# Questions and Answers on a Two-Helix Binder for a Tick Lipocalin

What does a binder do with an exposed phenylalanine that has lysines and arginines for neighbors? That is the problem posed by this target, a lipocalin from the Rhipicephalinae ticks.

Target sequence: MGSMGKYVFVFAILLVSPESLHFHGLKFSKDIFQALKIRKFVKTHNAIWTYSTTASFYVRCKVDVLMSINKTSILFRRKHYRDEQMHWAAQNIEGLFPRNQKDIMLTRPPGARFTGKETIVFAGVNYECAVIKVTPVVEGHRQYYDLRVLNASVTHRIDPRCLQKFEQLREHRRVIYGPTCQHILNIR

Starting binder sequence: MSEFEKEFLRRLEEVRRASPDDLEDAIEDAARVLKLAKKYNGDKEEVRRMTRLYHKVVREALSQ

Computed backbone of the complex, before any changes:
Amino acid sequence: MGSMGKYVFVFAILLVSPESLHFHGLKFSKDIFQALKIRKFVKTHNAIWTYSTTASFYVRCKVDVLMSINKTSILFRRKHYRDEQMHWAAQNIEGLFPRNQKDIMLTRPPGARFTGKETIVFAGVNYECAVIKVTPVVEGHRQYYDLRVLNASVTHRIDPRCLQKFEQLREHRRVIYGPTCQHILNIR
Amino acid sequence: MSEFEKEFLRRLEEVRRASPDDLEDAIEDAARVLKLAKKYNGDKEEVRRMTRLYHKVVREALSQ
């Protein structure tokens, strides 16, 4: 499969690729149909794990659990281990969904000023995984990417399209999920 | 059936089952597939069928 335009044609030469969408001699990636919506990804009762990250700071077992969601906002709880001594942290995070940019949510502690932006840049089948660009608003803090995976998928099989997209970022990646992370869901 | 129409039918089913909070996004997803089909699908009869079905399903969903 290729994407529209030059990307489809260039990478078709480099790959013995699976079939893309065809009509009248043109090839299209199925990705052209999907307008990425971060709200569609986060609107789930599955816990959402960060399976892997390009963040340079220490983090393990980062997981998001939905508290409430409506058309314009989400409230979710984020848990993680913040150091190797297994000290954990949890924060409630409010996200706002701008009407004119459905691929982003603006994030903040509830009632506070915005501290960041999360952008969905890729989604797997049925939004079972996604690559999320995290952009802190604090000066000097670098953006990073997360590969986020629904709990149901992380315990079985992660869509290889998400794994492949994440690897294409060409940044240092760390796997921060492992099976023992599951018990953080039971903390408080 | 073309890949455009297959994908479009999936998006229309999402419109039919959408909650009120999801309806606008589901309609936009279906409309995007139709727009791409109008631009790139040479089967004009299929595009006409898709267009008629889009308006029918959207009208029904908005009247709920």

The phenylalanine is the target's Phe33. In the starting design, the binder's Phe4 and Glu7 (helix 1) and Val33 and Leu36 (helix 2) pack against it. Helix 2 also carries a run of acids, Asp22, Glu24, Asp25, Glu28 and Asp29, that pair with the target's basic residues, among them Lys37, Lys40, Lys71 and Lys102. Every structure and every outcome below is a model's prediction; none has been measured in a laboratory.

Each mutant is compared with the incumbent, the best design so far. The starting design is the first incumbent.

## 1. Asp22→Glu with Asp29→Leu

Is the Asp22→Glu, Asp29→Leu variant a stronger or weaker binder than the incumbent?

Result: Weaker, by prediction; the incumbent stays. Both changes are on helix 2. Asp22 had paired with the target's Arg39 and Lys43, and Asp29 with Lys37 and Lys40. The model settles on no reliable placement for the mutant, so its new contacts are unknown. One likely cost is that leucine has no charge to offer two lysines.

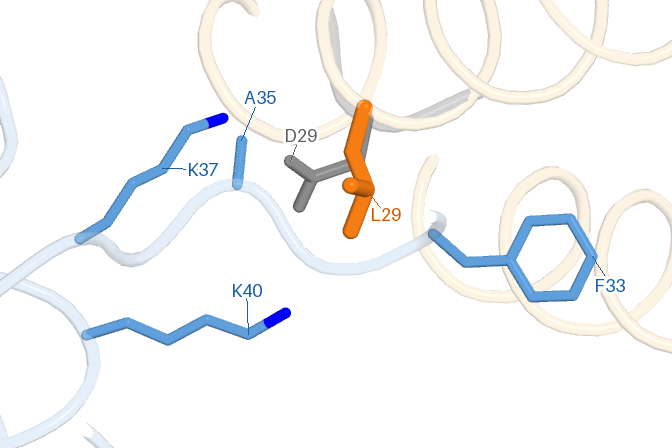
Asp29→Leu, laid onto the earlier design's pose, with the old side chain gray, the new one orange and the target's Phe33, Ala35, Lys37 and Lys40 blue. Each close-up shows one of several predicted models, with close polar atoms joined by dashes; the text goes by what most predictions agree on, which may be fewer bonds.

## 2. Ser19→Thr with Asp29→Glu

Indicate whether Ser19→Thr plus Asp29→Glu raises, lowers or preserves binding to the target.

Result: Lowers it, the model predicts, and the incumbent stays. Ser19, in the loop between the helices, only grazed the target's Lys43. Asp29 on helix 2 held its salt bridges to Lys37 and Lys40. Glutamate keeps the negative charge but is longer. No dependable new pose emerges, so the contacts do not explain the loss.

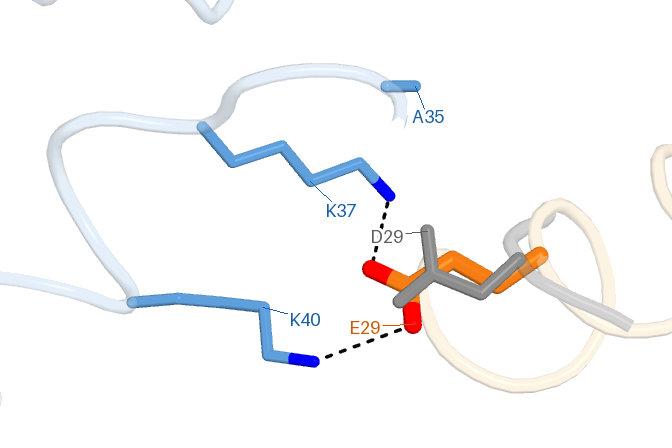
Asp29→Glu beside the target's Ala35, Lys37 and Lys40.

## 3. Phe4→Tyr with Glu14→Phe

Is the pair Phe4→Tyr and Glu14→Phe harmful or helpful to the complex with the target?

Result: Harmful, in the prediction; the incumbent stays. Both residues are on helix 1. Phe4 had packed against the target's Phe33, and Glu14 had formed a salt bridge with Lys40. The mutant's contacts cannot be read with confidence. Phenylalanine at 14 cannot replace that charge pairing, which may contribute, but the two changes are not separated.

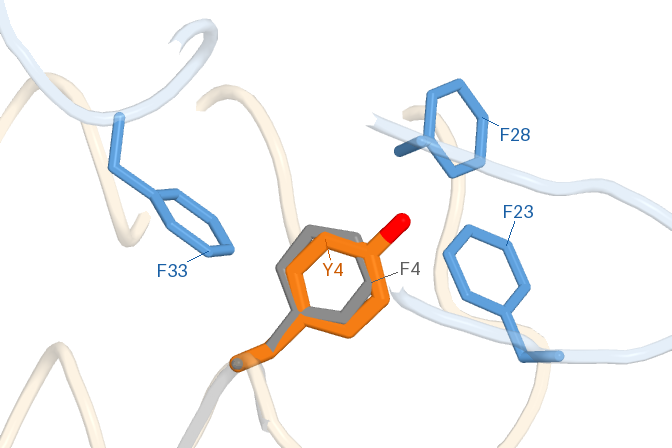
Phe4→Tyr, laid onto the earlier design's pose, near the target's Phe23, Phe28 and Phe33.

## 4. Glu7→Gln with Arg32→Leu

Would the Glu7→Gln, Arg32→Leu variant bind the target weaker than the incumbent, or stronger?

Result: Probably neither; the two are predicted to be roughly equal, and the incumbent stays. On helix 1, Gln7 still packs against the target's Phe33, as Glu7 did. On helix 2, Arg32 had hydrogen-bonded to the backbone of Ile32 and packed against Ala35. Leu32 keeps only the Ala35 contact. The lost hydrogen bond seems to cost little here, perhaps because leucine still suits the nonpolar alanine.

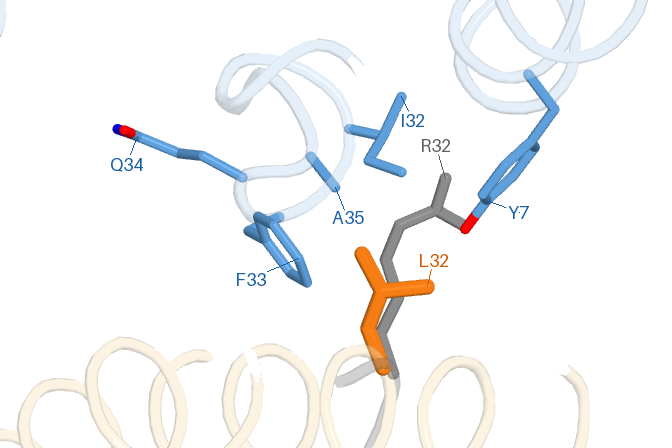
Arg32→Leu with the target's Tyr7, Ile32, Phe33, Gln34 and Ala35.

## 5. Glu3→Ala with Asp22→Ser

Is the Glu3→Ala, Asp22→Ser variant a stronger or weaker binder than the incumbent?

Result: Weaker, by prediction; the incumbent stays. Glu3 on helix 1 made only light contact with the target's Lys30 and Phe33. Asp22 on helix 2 had the larger role, pairing with Arg39 and Lys43. The modelled pose is too uncertain to show what replaces these contacts. Both changes remove a negative charge near basic residues, a plausible cause of the loss.

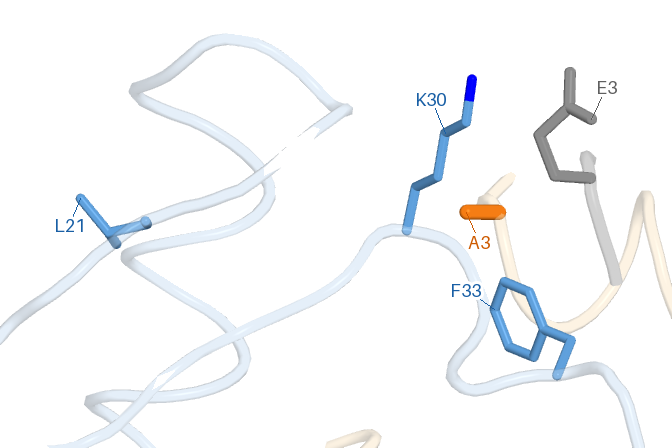
Glu3→Ala near the target's Leu21, Lys30 and Phe33.

## 6. Phe4→Trp with Asp29→Leu

Indicate whether Phe4→Trp plus Asp29→Leu raises, lowers or preserves binding to the target.

Result: Lowers it, according to the prediction, and the incumbent stays. Phe4 on helix 1 had packed against the target's Phe33, while Asp29 on helix 2 had paired with Lys37 and Lys40. No trustworthy pose shows where the new side chains go. Tryptophan is bulkier than phenylalanine and leucine is uncharged; either could hurt, and this mutant cannot say which does.

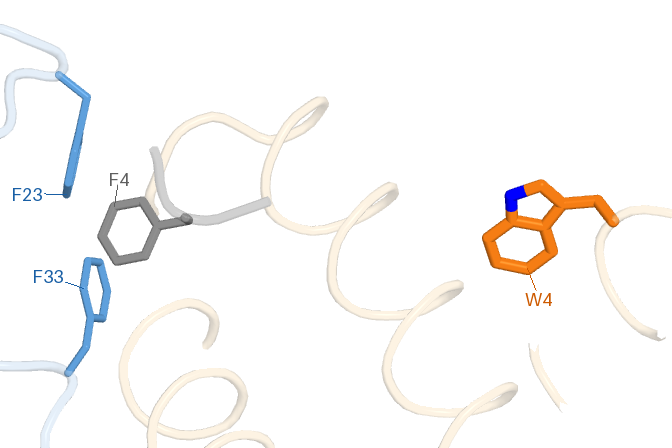
Phe4→Trp, laid onto the earlier design's pose, with the target's Phe23 and Phe33.

## 7. Asp21→Arg with Asp25→Asn

Is the pair Asp21→Arg and Asp25→Asn harmful or helpful to the complex with the target?

Result: Harmful, the model predicts; the incumbent stays. Both residues are on helix 2. Asp21 lay lightly against the target's Arg39, Asn70 and Lys71. Asp25 did more: its side chain formed salt bridges with Lys37 and Lys102, and its backbone hydrogen-bonded to Lys37. The new arrangement is unresolved. The likely problem is charge, since arginine adds a positive group among positive groups and asparagine gives up a negative one.

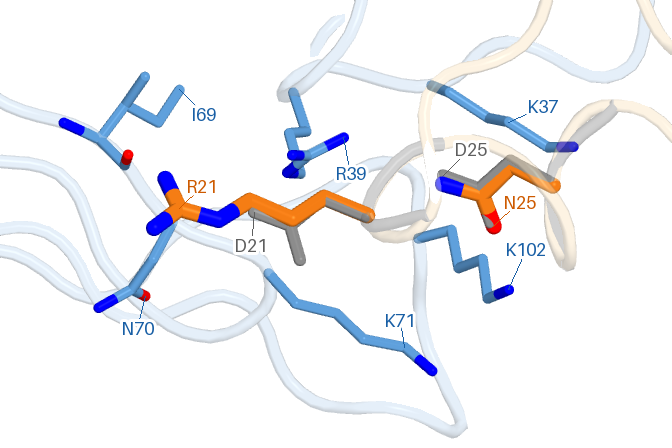
Asp25→Asn and Asp21→Arg, laid onto the earlier design's pose, with the target's Lys37, Arg39, Ile69, Asn70, Lys71 and Lys102.

## 8. Asp25→Gly with Asn41→Leu

Would the Asp25→Gly, Asn41→Leu variant bind the target weaker than the incumbent, or stronger?

Result: Weaker, most likely, in the prediction; the incumbent stays. Asn41, in a loop, had no steady contact with the target. Asp25 on helix 2 had its salt bridges to Lys37 and Lys102. Glycine has no side chain to make them, which probably matters, though the mutant's own pose is too unsure to confirm it.

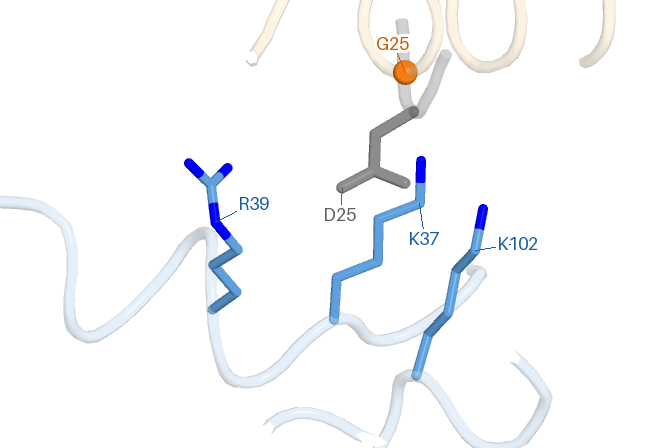
Asp25→Gly with the target's Lys37, Arg39 and Lys102.

## 9. Glu24→Leu with Gly42→Gln

Is the Glu24→Leu, Gly42→Gln variant a stronger or weaker binder than the incumbent?

Result: Weaker, by prediction; the incumbent stays. Glu24 on helix 2 had formed salt bridges with the target's Lys71 and Arg99. Gly42, in a loop, had no steady contact. The model commits to no new interface. Leucine cannot pair with either basic residue, so lost charge pairing is a reasonable suspect.

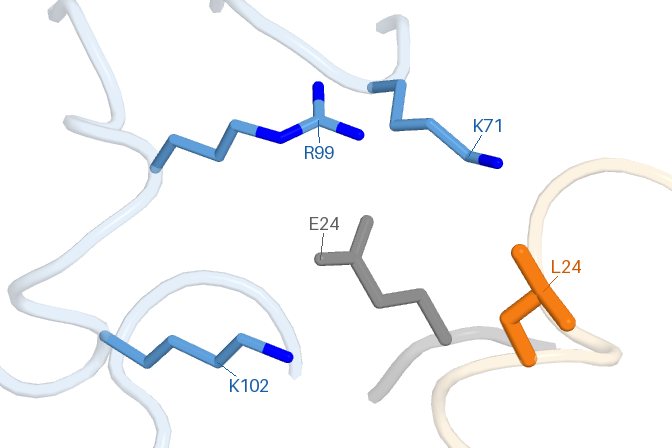
Glu24→Leu with the target's Lys71, Arg99 and Lys102.

## 10. Glu24→Asp with Glu28→Tyr

Indicate whether Glu24→Asp plus Glu28→Tyr raises, lowers or preserves binding to the target.

Result: Raises it, in the prediction, and this mutant becomes the incumbent. Both changes are on helix 2. Glu24 had paired with the target's Lys71 and Arg99; Asp24 pairs with Lys102 and packs against Arg99. Glu28 had paired with Lys37 and Lys102; Tyr28 packs against Ala35, Gln101 and Lys102 and hydrogen-bonds to the backbone of Lys102. The pose shifts, and salt bridges from Glu14 to Lys40 and from Asp22 to Arg39 disappear. Tyrosine's mix of aromatic surface and hydroxyl may compensate, but the two changes are untested apart.

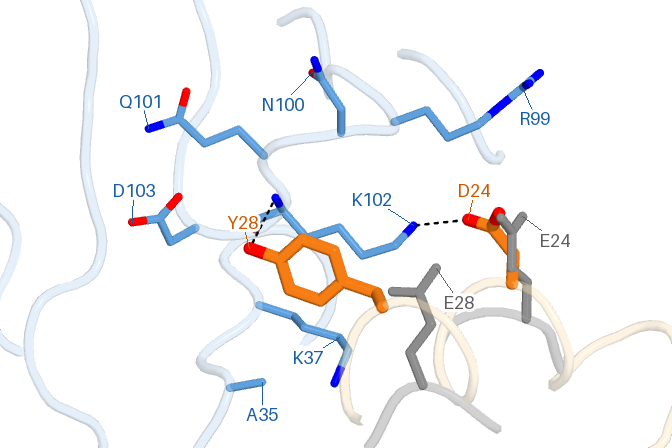
Glu28→Tyr and Glu24→Asp with the target's Ala35, Lys37, Arg99, Asn100, Gln101, Lys102 and Asp103.

## 11. Asp21→Trp with Arg32→Ser

Is the pair Asp21→Trp and Arg32→Ser harmful or helpful to the complex with the target?

Result: Harmful, by prediction; the incumbent stays. Both residues are on helix 2. Asp21 made slight contact with the target's Lys71, and Arg32 packed against Ala35 and hydrogen-bonded to the backbone of Ile32. The mutant has no well-defined pose. Serine is much smaller than arginine and may leave that surface poorly covered.

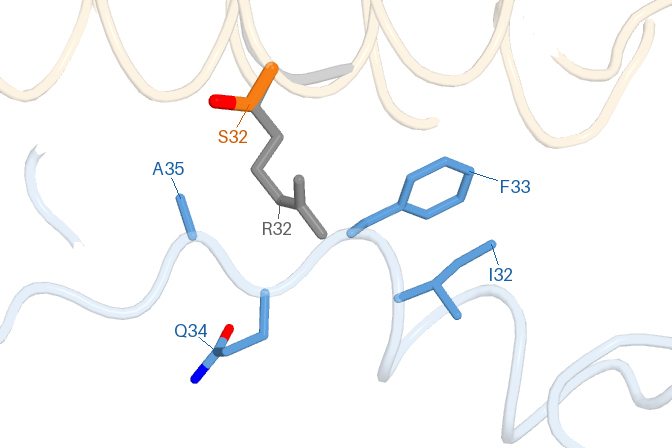
Arg32→Ser, laid onto the earlier design's pose, with the target's Ile32, Phe33, Gln34 and Ala35.

## 12. Arg32→Tyr with Lys39→Val

Would the Arg32→Tyr, Lys39→Val variant bind the target weaker than the incumbent, or stronger?

Result: Stronger, most likely, and by a large predicted margin; this mutant becomes the incumbent. Both residues are on helix 2. Arg32 had touched Ala35 and the backbone of Ile32. Tyr32 packs against Phe33, Gln34 and Ala35, adding aromatic contact with the target's phenylalanine. Position 39 has no steady target contact before or after. The contacts therefore point to Tyr32, although neither change is tested alone.

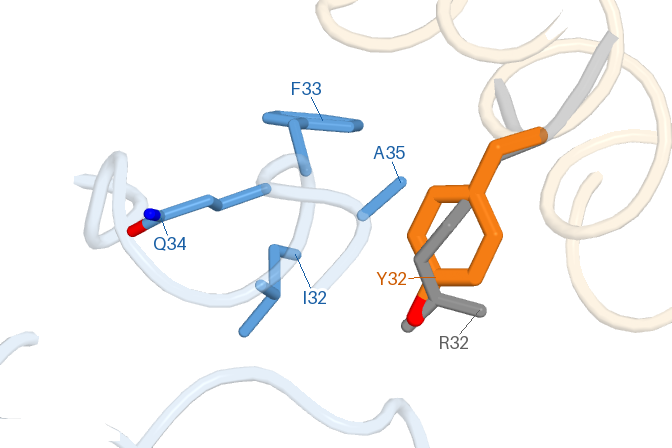
Arg32→Tyr, with the old binder laid onto the new pose, and the target's Ile32, Phe33, Gln34 and Ala35.

## 13. Tyr28→Phe with Leu36→Ile

Is the Tyr28→Phe, Leu36→Ile variant a stronger or weaker binder than the incumbent?

Result: Weaker, by prediction; the incumbent stays. On helix 2, Phe28 still packs against the target's Ala35 and Lys102 but loses Gln101 and the hydrogen bond to the backbone of Lys102. Leu36 had packed against Phe33; Ile36 only brushes Ile32 and Phe33. Asp25 also loses its packing against Lys37. Phenylalanine lacks the hydroxyl needed for that hydrogen bond, a likely part of the loss.

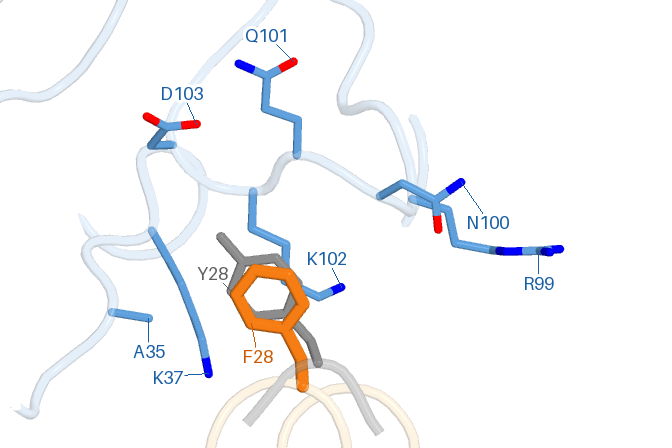
Tyr28→Phe with the target's Ala35, Lys37, Arg99, Asn100, Gln101, Lys102 and Asp103.

## 14. Glu7→Gly with Val39→Ile

Indicate whether Glu7→Gly plus Val39→Ile raises, lowers or preserves binding to the target.

Result: Lowers it, the model predicts, and the incumbent stays. On helix 1, Glu7 had packed against the target's Phe33, and Gly7 scarcely reaches it. On helix 2, residue 39 still has no steady contact. The pose shifts, and Leu36 loses its packing against Phe33. With no side chain, glycine probably leaves the phenylalanine less covered.

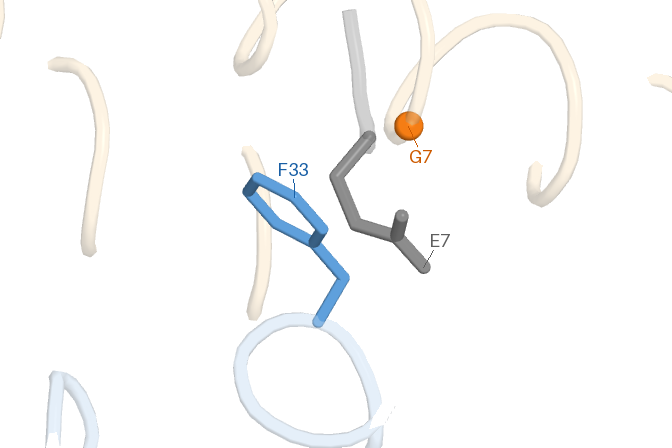
Glu7→Gly beside the target's Phe33.

## 15. Leu36→Val with Val39→Leu

Is the pair Leu36→Val and Val39→Leu harmful or helpful to the complex with the target?

Result: Neither; the prediction is roughly neutral, and the incumbent stays. Both residues are on helix 2. Leu36 had packed against the target's Phe33; Val36 packs against Ile32 and Phe33 in a shifted pose. Residue 39 remains without steady contact. One nonpolar side chain replaces another at 36, which may be why little changes.

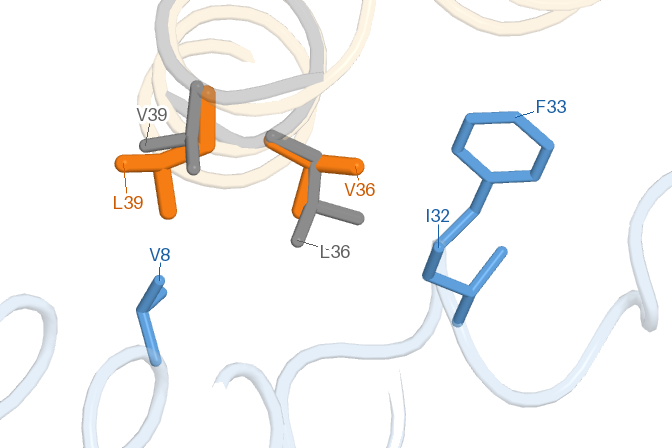
Leu36→Val and Val39→Leu, with the old binder laid onto the new pose, and the target's Val8, Ile32 and Phe33.

## 16. Glu7→Arg with Leu36→Asn

Would the Glu7→Arg, Leu36→Asn variant bind the target weaker than the incumbent, or stronger?

Result: Stronger, most likely, in the prediction; this mutant becomes the incumbent. On helix 1, Arg7 keeps the packing against the target's Phe33. On helix 2, Leu36 had packed against Phe33; Asn36 packs against Ile32 and hydrogen-bonds to its backbone, which leucine's nonpolar side chain cannot do. Elsewhere, Glu3 gains contact with Phe33, Phe4 with Ile32, and Arg11 hydrogen-bonds to the backbone of Phe33. The two changes share the credit.

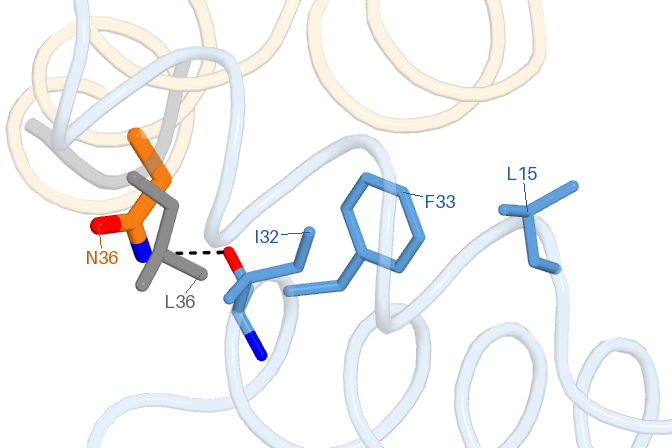
Leu36→Asn with the target's Leu15, Ile32 and Phe33.

## Which design ends up best?

The last mutant is the overall best, predicted to be far better than the starting design. It carries Arg7, Asp24, Tyr28, Tyr32, Asn36 and Val39.

Final binder sequence: MSEFEKRFLRRLEEVRRASPDDLDDAIYDAAYVLKNAKVYNGDKEEVRRMTRLYHKVVREALSQ

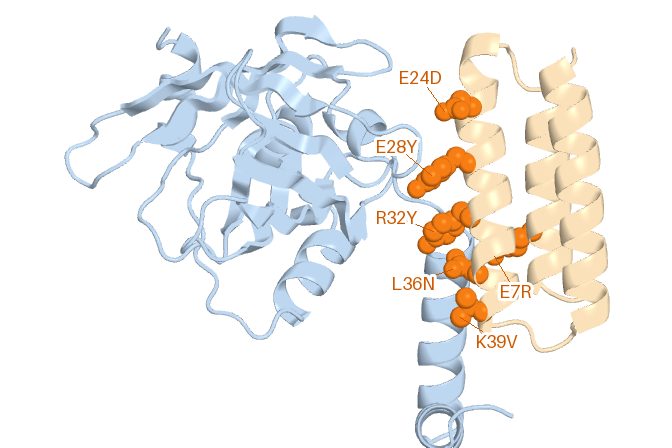
The whole final complex, with the target pale blue, the binder pale orange and the side chains that differ from the start shown as orange spheres.

## What does this target want from a binder?

The predictions favor aromatic side chains that also carry a hydroxyl at the center of helix 2. Tyr32 covers the target's Phe33, Gln34 and Ala35, and its arrival coincides with the largest gain. Leucine there was about neutral, and serine came with a loss. Tyr28 combines packing with a hydrogen bond to the backbone of Lys102; phenylalanine, which lacks that bond, fared worse alongside a change at 36.

Around the target's Lys37, Arg99 and Lys102, they favor acids at binder positions 24, 25 and 29. Uncharged replacements at all three went with losses. Charge is not the whole story, since glutamate at 29 also came with a loss.

Near Phe33 and Ile32, position 7 tolerates glutamine and does well with arginine, but glycine looks poor. Position 36 accepts valine and appears to gain from asparagine's hydrogen bond. Phe4 is best left alone, as tyrosine and tryptophan both appeared in weaker mutants.

What to avoid, then, is stripping acids from the basic patch, adding positive charge there, or shrinking the side chains that cover Phe33. Because changes came in pairs, each of these lessons remains a lead to test singly.